Scientist: The surface our antibody Fv covers is mostly strands, plus a short loop, on the Rho-binding antiterminator from a Chitinophagaceae bacterium.

The target sequence is: METNQTEKYVPINCDFYDELEALATIGKRVNVIYQEGGSQVETAGVVRDLYAHDGIEYMKLDTGVIFRLDKLVQIDGKIPPNVC

The starting Fv is: VH: QVQLQQSDAELVKPGASVKISCKASGYTFTDFNIHWVKQKPEQGLEWIGYINLGSGNTKYNEKFKGKATLTADKSSSTAYMQLNSLTSEDSAVYFCKMFEEEYWGQGTTLTVSS VL: DIVMTQSQKFMSTSLGNRVSVTCKASQNVMHSVAWFQQKPGQSPKTLIYSASRRQSGVPDRFTGSGSGTDFTLTINNVQSEDLAEYFCQQDLFYPFTFGGGTKLEIK

HC and LC mark the binder's heavy and light chains, each numbered sequentially rather than by an antibody scheme. How do they meet the target?

Colleague: The HC surrounds the target's D62 and T63 loop, while LC CDR3 lies across target Y51, H53, K60, G64 and I66. All structures and binding effects here are computed estimates, untested by experiment.

Scientist: Suppose I claim that LC F93N with LC F96L makes a better binder than the starting sequence. Do you agree?

Colleague: I disagree; predicted binding is far worse. In CDR3, LC F93 rests against target Y51 and H53, and LC F96 against target G64 and I66. The variant cannot be placed reliably, so its contacts are unknown. Losing aromatic surface may be the cause, but neither replacement is isolated.

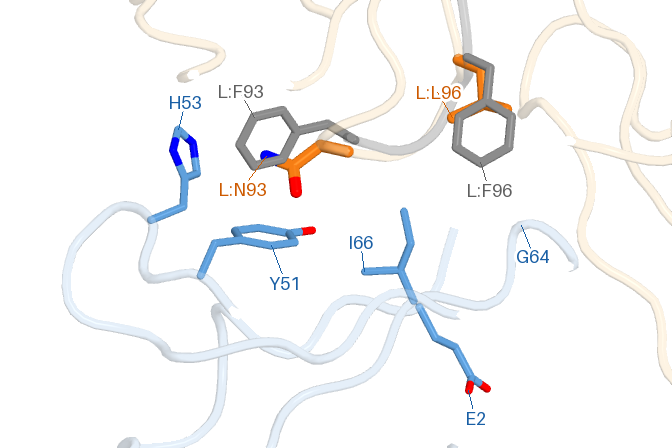
LC F93N and LC F96L near target Y51, H53, G64 and I66, with old side chains gray, new ones orange and target residues blue. Here and below, any dashes link polar atoms that lie close in one sampled model; the discussion ignores those that don't recur across predictions.

Scientist: True or false: with LC L92F, the Fv no longer binds as well as the parent sequence, our best so far.

Colleague: False; it is predicted to bind better. This CDR3 position keeps its backbone hydrogen bond and packing with target Y51, and the ring also reaches target H53. Neighboring LC F93 gains contact with target Y58 and I66. A flat ring plausibly suits this aromatic patch better than leucine does. LC L92F joins the parent sequence.

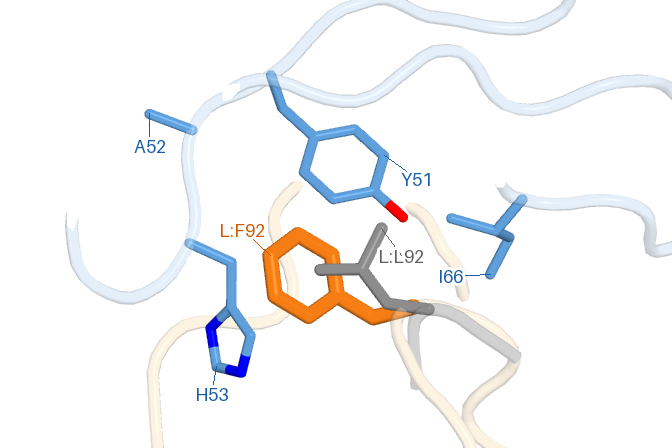
LC L92F beside target Y51, A52, H53 and I66.

Scientist: What do LC Q27F and LC D91N together do to affinity?

Colleague: They lower predicted affinity. In CDR1, LC F27 settles against target H53, which the glutamine only grazes. In CDR3, LC N91 hydrogen-bonds to target K60 but loses the aspartate's salt bridge and packing there, and HC F99 also loses that lysine. Removing the lysine's charge partner may outweigh the new contact.

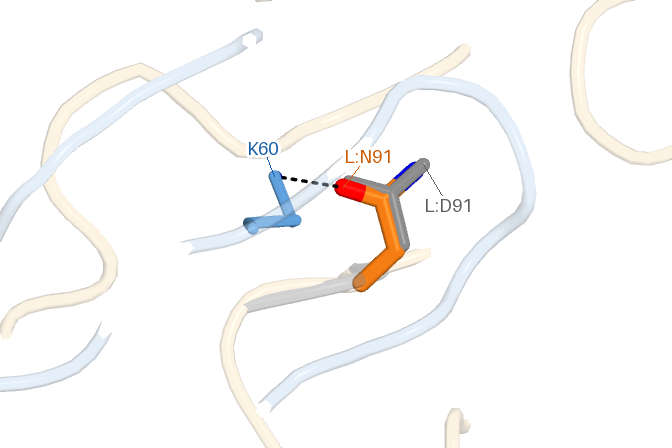
LC D91N beside target K60.

Scientist: Does HC D31W hurt or help binding?

Colleague: Neither, in the predictions. HC D31, in CDR1, lies against target A44 and hydrogen-bonds to its backbone, whereas tryptophan only brushes target R29, E42 and A44. That bond seems dispensable, and the parent sequence stays.

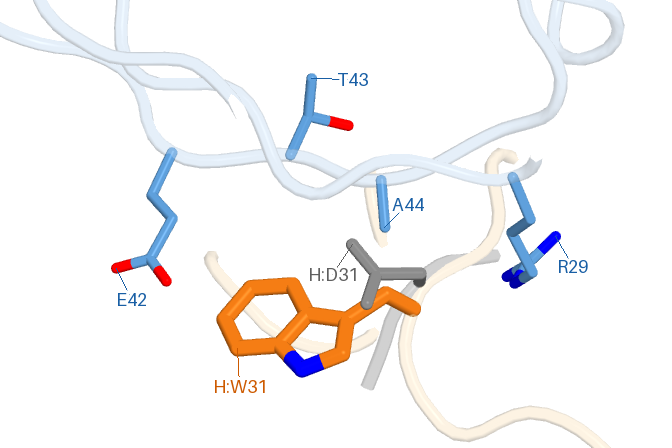
HC D31W near target R29, E42, T43 and A44.

Scientist: My claim is that the HC H35N variant outbinds the parent sequence. Agree or disagree?

Colleague: Disagree; its computed binding is much worse. HC H35, in CDR1, hydrogen-bonds to the backbone of target T63, while asparagine makes no lasting contact. Although asparagine can form hydrogen bonds, it probably lacks the reach or geometry needed here.

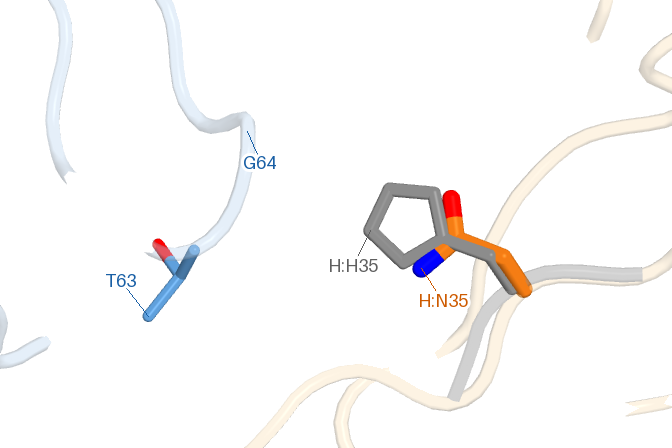
HC H35N beside target T63 and G64.

Scientist: True or false: HC F32Y with LC F93L leaves binding weaker than before.

Colleague: False; predicted binding improves, and both enter the parent sequence. Neither ring at HC 32, in CDR1, steadily touches the target. LC L93 keeps target H53 but gives up target Y58 and I66, and HC F99 loses its contact with target K60. These contacts don't explain the gain, and neither replacement can take sole credit.

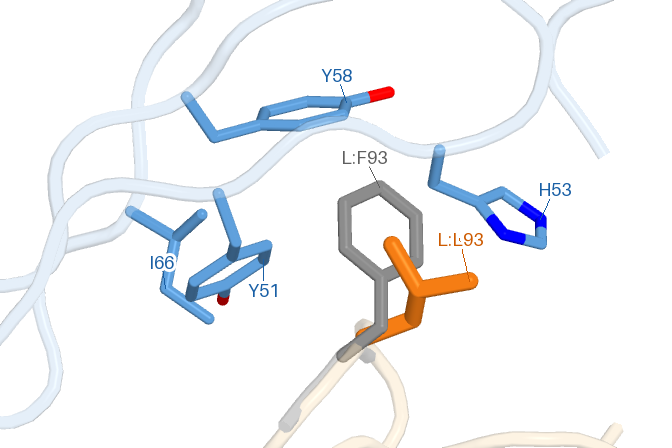
LC F93L among target Y51, H53, Y58 and I66.

Scientist: What happens to affinity with HC Y50F and LC L93E?

Colleague: It is predicted to fall sharply. In CDR2, HC Y50 skims target Y34, G64 and V65, and phenylalanine skims only the latter two. LC E93 leaves target H53 and just grazes target I66, while HC D31 loses its packing with target A44. A carboxylate may suit this aromatic, greasy patch poorly, though the missing hydroxyl could matter too.

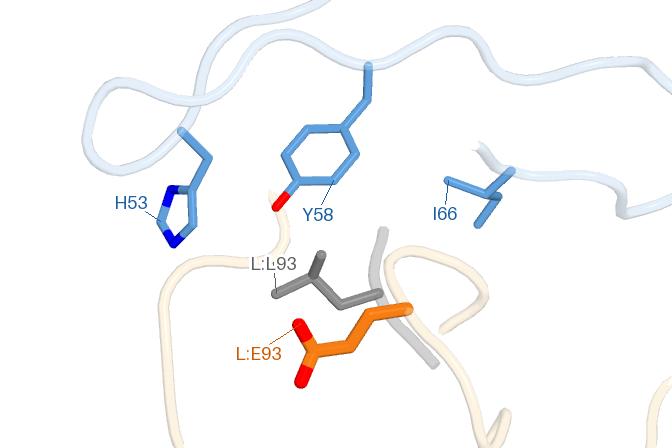
LC L93E near target H53, Y58 and I66.

Scientist: Say whether LC M30E with LC L93E hurts or helps.

Colleague: It hurts modeled binding. In CDR1, LC 30 trades a faint touch on target A52 for a negative charge near target D49, which is probably repulsive. LC E93 again loses leucine's snug contact with target H53. Both glutamate variants at LC 93 fare poorly, but each carries another replacement.

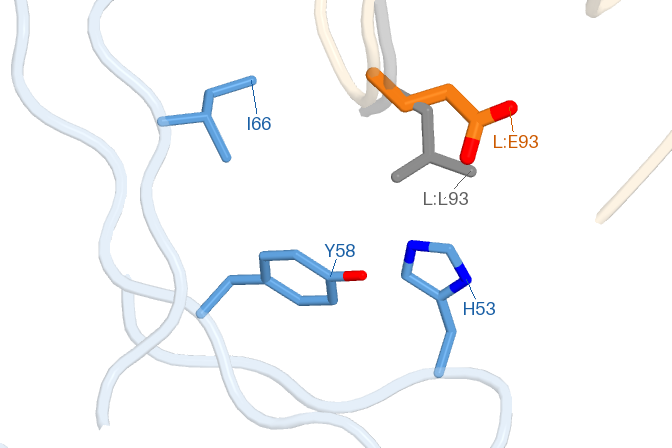
LC L93E with target H53, Y58 and I66.

Scientist: I propose that LC H31K with LC F92Y makes a better binder. Do you agree?

Colleague: No, it is expected to bind far worse. LC 31, in CDR1, has no stable target contact either way. LC Y92 retains phenylalanine's contacts and adds a hydrogen bond to target H53, while HC D31 loses its packing against target A44. That hardly explains so large a drop.

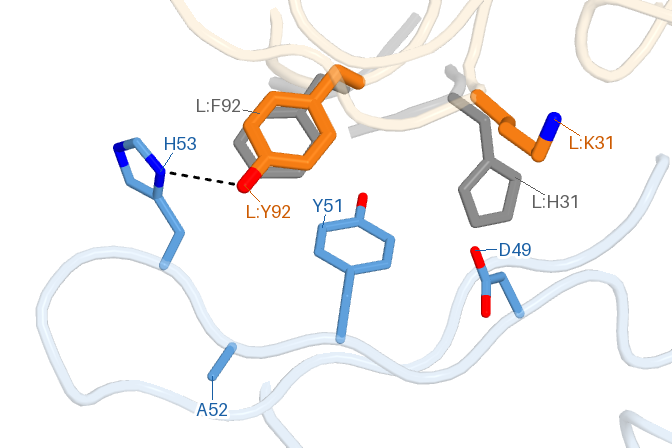
LC F92Y and LC H31K near target D49, Y51, A52 and H53.

Scientist: True or false: with HC S55R, the Fv binds less well than the parent sequence.

Colleague: True, and by a wide predicted margin. HC S55, in CDR2, has no consistent target partner. Arginine forms a salt bridge with target E57, lies against target Y17 and hydrogen-bonds to the backbone of target I12, but the Fv sits differently. These contacts belong to another, apparently poorer arrangement, so they cannot be read as simple additions.

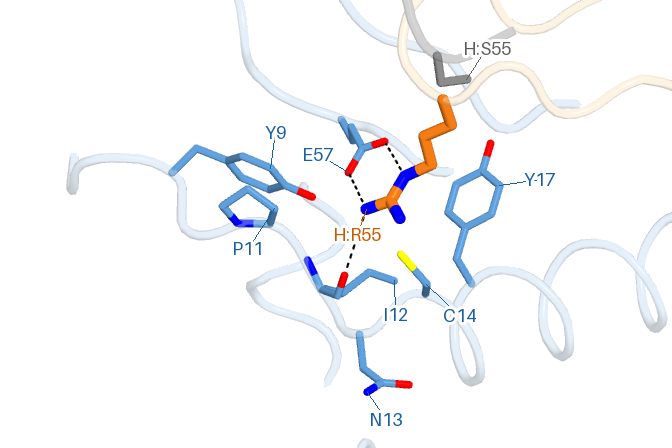
HC S55R near target I12, Y17 and E57, with the old binder laid onto the new pose.

Scientist: What do HC N33T and HC E100I do to affinity?

Colleague: They reduce computed affinity. In CDR1, HC T33 loses asparagine's packing and hydrogen bond to the backbone of target T63. In CDR3, HC I100 still touches target D62 and removes the like-charge pairing with it, but sacrifices the salt bridge to target R48. HC F99 also loses target D62. New contacts, from HC Y50 to target V65 and HC N52 to target T43, apparently don't compensate.

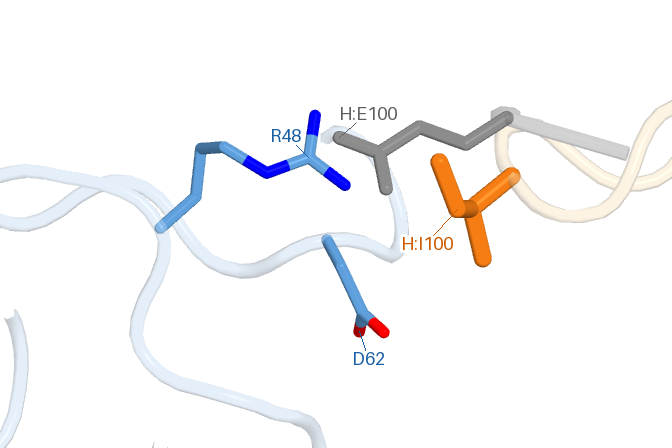
HC E100I beside target R48 and D62.

Scientist: Does LC F96I help or hurt?

Colleague: It hurts predicted binding badly. The phenylalanine covers target G64 and I66, and with isoleucine no dependable binding arrangement emerges. Glycine leaves backbone exposed, which a broad ring may cover better than a branched chain can. That also fits the earlier variant containing LC F96L.

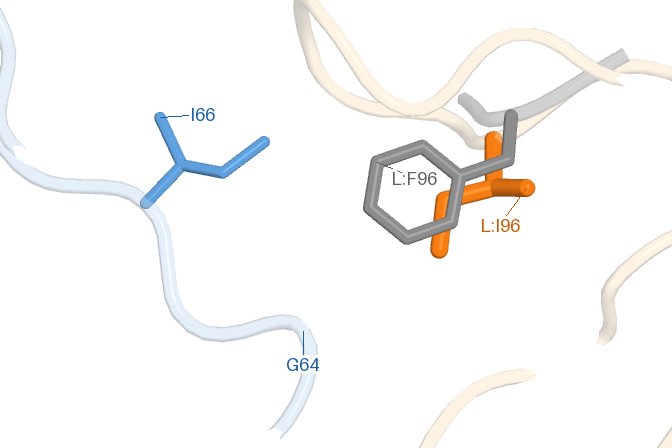
LC F96I with target G64 and I66.

Scientist: Agree or disagree: the HC Y50Q variant binds better than the parent sequence.

Colleague: Disagree; modeled binding is worse. Glutamine replaces tyrosine's light contacts with a hydrogen bond to the backbone of target G64, but HC N33 loses its bond to the backbone of target T63. The new bond may come at the expense of a more useful one.

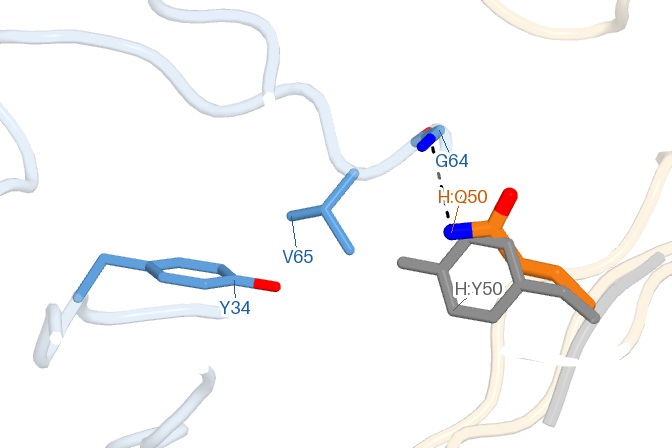
HC Y50Q near target Y34, G64 and V65.

Scientist: True or false: LC F92Y with LC L93W falls short of the parent sequence.

Colleague: True, it is predicted to bind less well. LC Y92 exchanges packing against target H53 for a hydrogen bond, and LC W93 spreads over target Y51, H53, Y58 and I66. HC E101 also comes close to the similarly charged target D62. Repulsion or crowding could offset the broader contact.

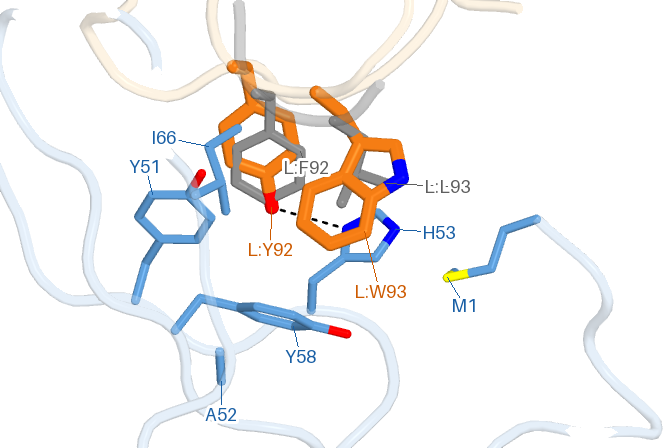
LC F92Y and LC L93W among target Y51, H53, Y58 and I66.

Scientist: What does LC L93Y alone do to affinity?

Colleague: It greatly lowers expected affinity. Tyrosine leans on target M1, Y58 and I66 instead of H53, while HC F99 regains target K60. Losing target H53 may matter, although the tryptophan variant suggests that keeping it is not enough.

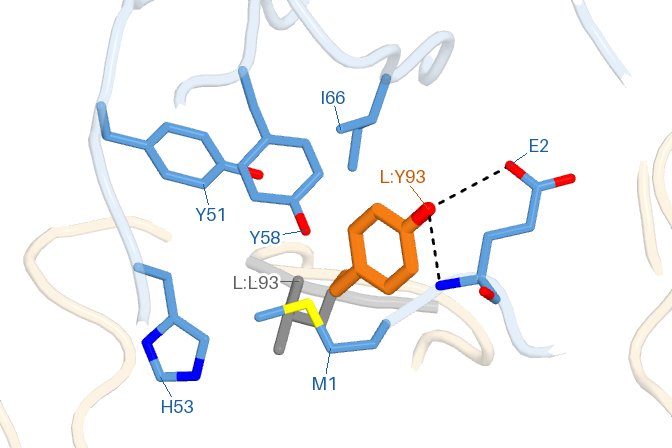
LC L93Y near target M1, H53, Y58 and I66.

Scientist: Tell me whether HC N57D with LC Y94M hurts or helps.

Colleague: It hurts severely in the predictions. In CDR3, LC Y94 hydrogen-bonds to the backbone of target G64 and I66 and rests on the latter; methionine, with no hydroxyl, only brushes them. In CDR2, HC D57 loosens the contact with target V41. HC E100 gains packing with target R48, but LC L93 loses target H53 and HC E101 nears target D62. The lost backbone bonds are a plausible cause among several.

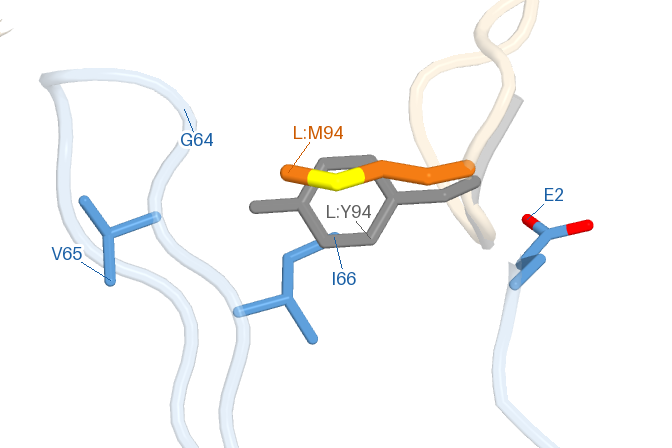
LC Y94M beside target G64, V65 and I66.

Scientist: Suppose I say HC Y50K with LC Y94H improves binding. Do you agree?

Colleague: I disagree; computed binding is far worse. The variant has no trustworthy placement, so I can't describe new contacts. Both original tyrosines sit by target G64, and histidine may be too short to preserve the bonds that LC Y94 makes to the target backbone. The added lysine charge could also contribute.

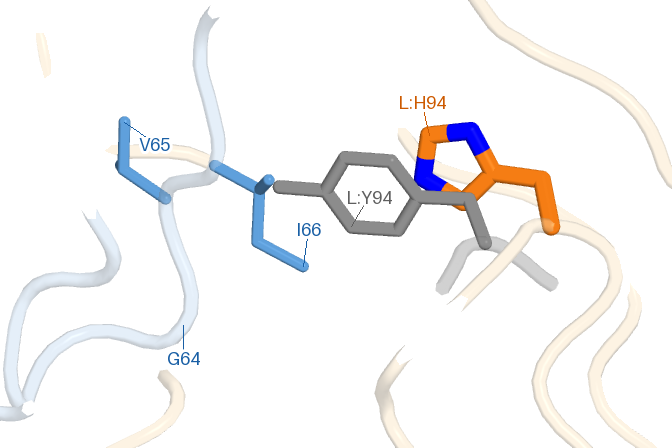
LC Y94H with target G64, V65 and I66.

Scientist: True or false: with HC Y32N, the Fv no longer matches the parent sequence.

Colleague: False; it is predicted to bind about as well. Neither side chain holds a target contact. HC D31 gains a salt bridge to target R29 and HC E100 packs against target R48, without a clear benefit, so the parent sequence stays.

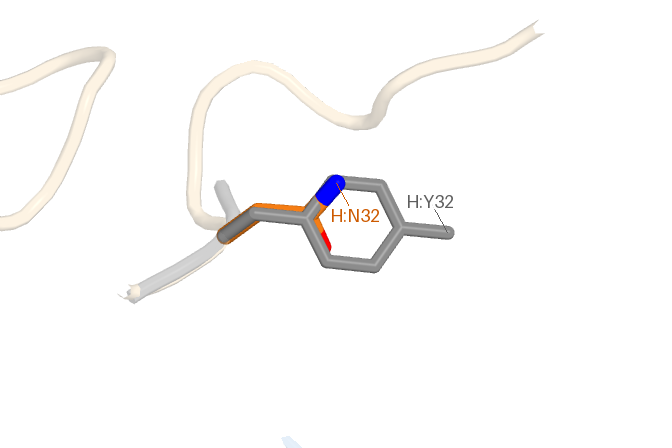
HC Y32N, with no target residue close enough to be drawn.

Scientist: Which design is best overall?

Colleague: The one carrying LC L92F, LC F93L and HC F32Y. It is predicted to bind far better than the start, and its interface is modeled with confidence.

Its sequence is: VH: QVQLQQSDAELVKPGASVKISCKASGYTFTDYNIHWVKQKPEQGLEWIGYINLGSGNTKYNEKFKGKATLTADKSSSTAYMQLNSLTSEDSAVYFCKMFEEEYWGQGTTLTVSS VL: DIVMTQSQKFMSTSLGNRVSVTCKASQNVMHSVAWFQQKPGQSPKTLIYSASRRQSGVPDRFTGSGSGTDFTLTINNVQSEDLAEYFCQQDFLYPFTFGGGTKLEIK

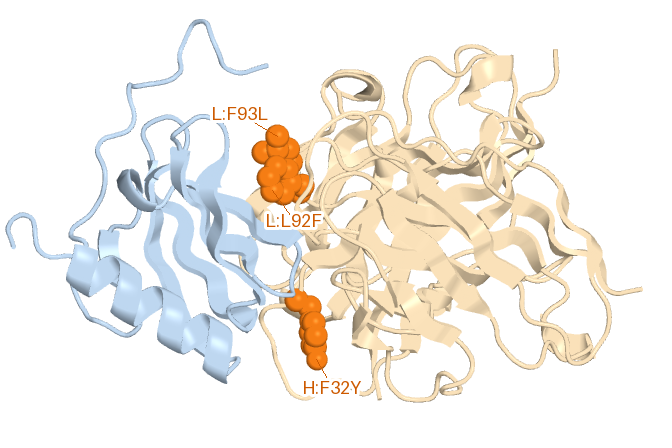
The final complex, with the target pale blue, the binder pale orange and side chains that differ from the start as orange spheres.

Scientist: So what does this target want from a binder?

Colleague: The predictions favor well-placed hydrogen bonds to its exposed backbone: HC H35 and HC N33 to target T63, and LC Y94 to target G64 and I66. They favor phenylalanine at LC 96 over target G64 and I66, phenylalanine at LC 92 against target Y51 and H53, and a modest hydrophobic side chain, leucine, at LC 93. Acidic partners for target K60 and R48, supplied by LC D91 and HC E100, also look worth keeping. Those two, like HC N33 and LC Y94, are judged only from paired replacements.

HC 31 and HC 32 appear tolerant. The predictions argue against shortening HC H35, removing the LC 96 ring, placing glutamate or a large aromatic at LC 93, or putting glutamine at HC 50 or arginine at HC 55. Extra contacts tend not to pay when they disturb existing ones or shift the Fv.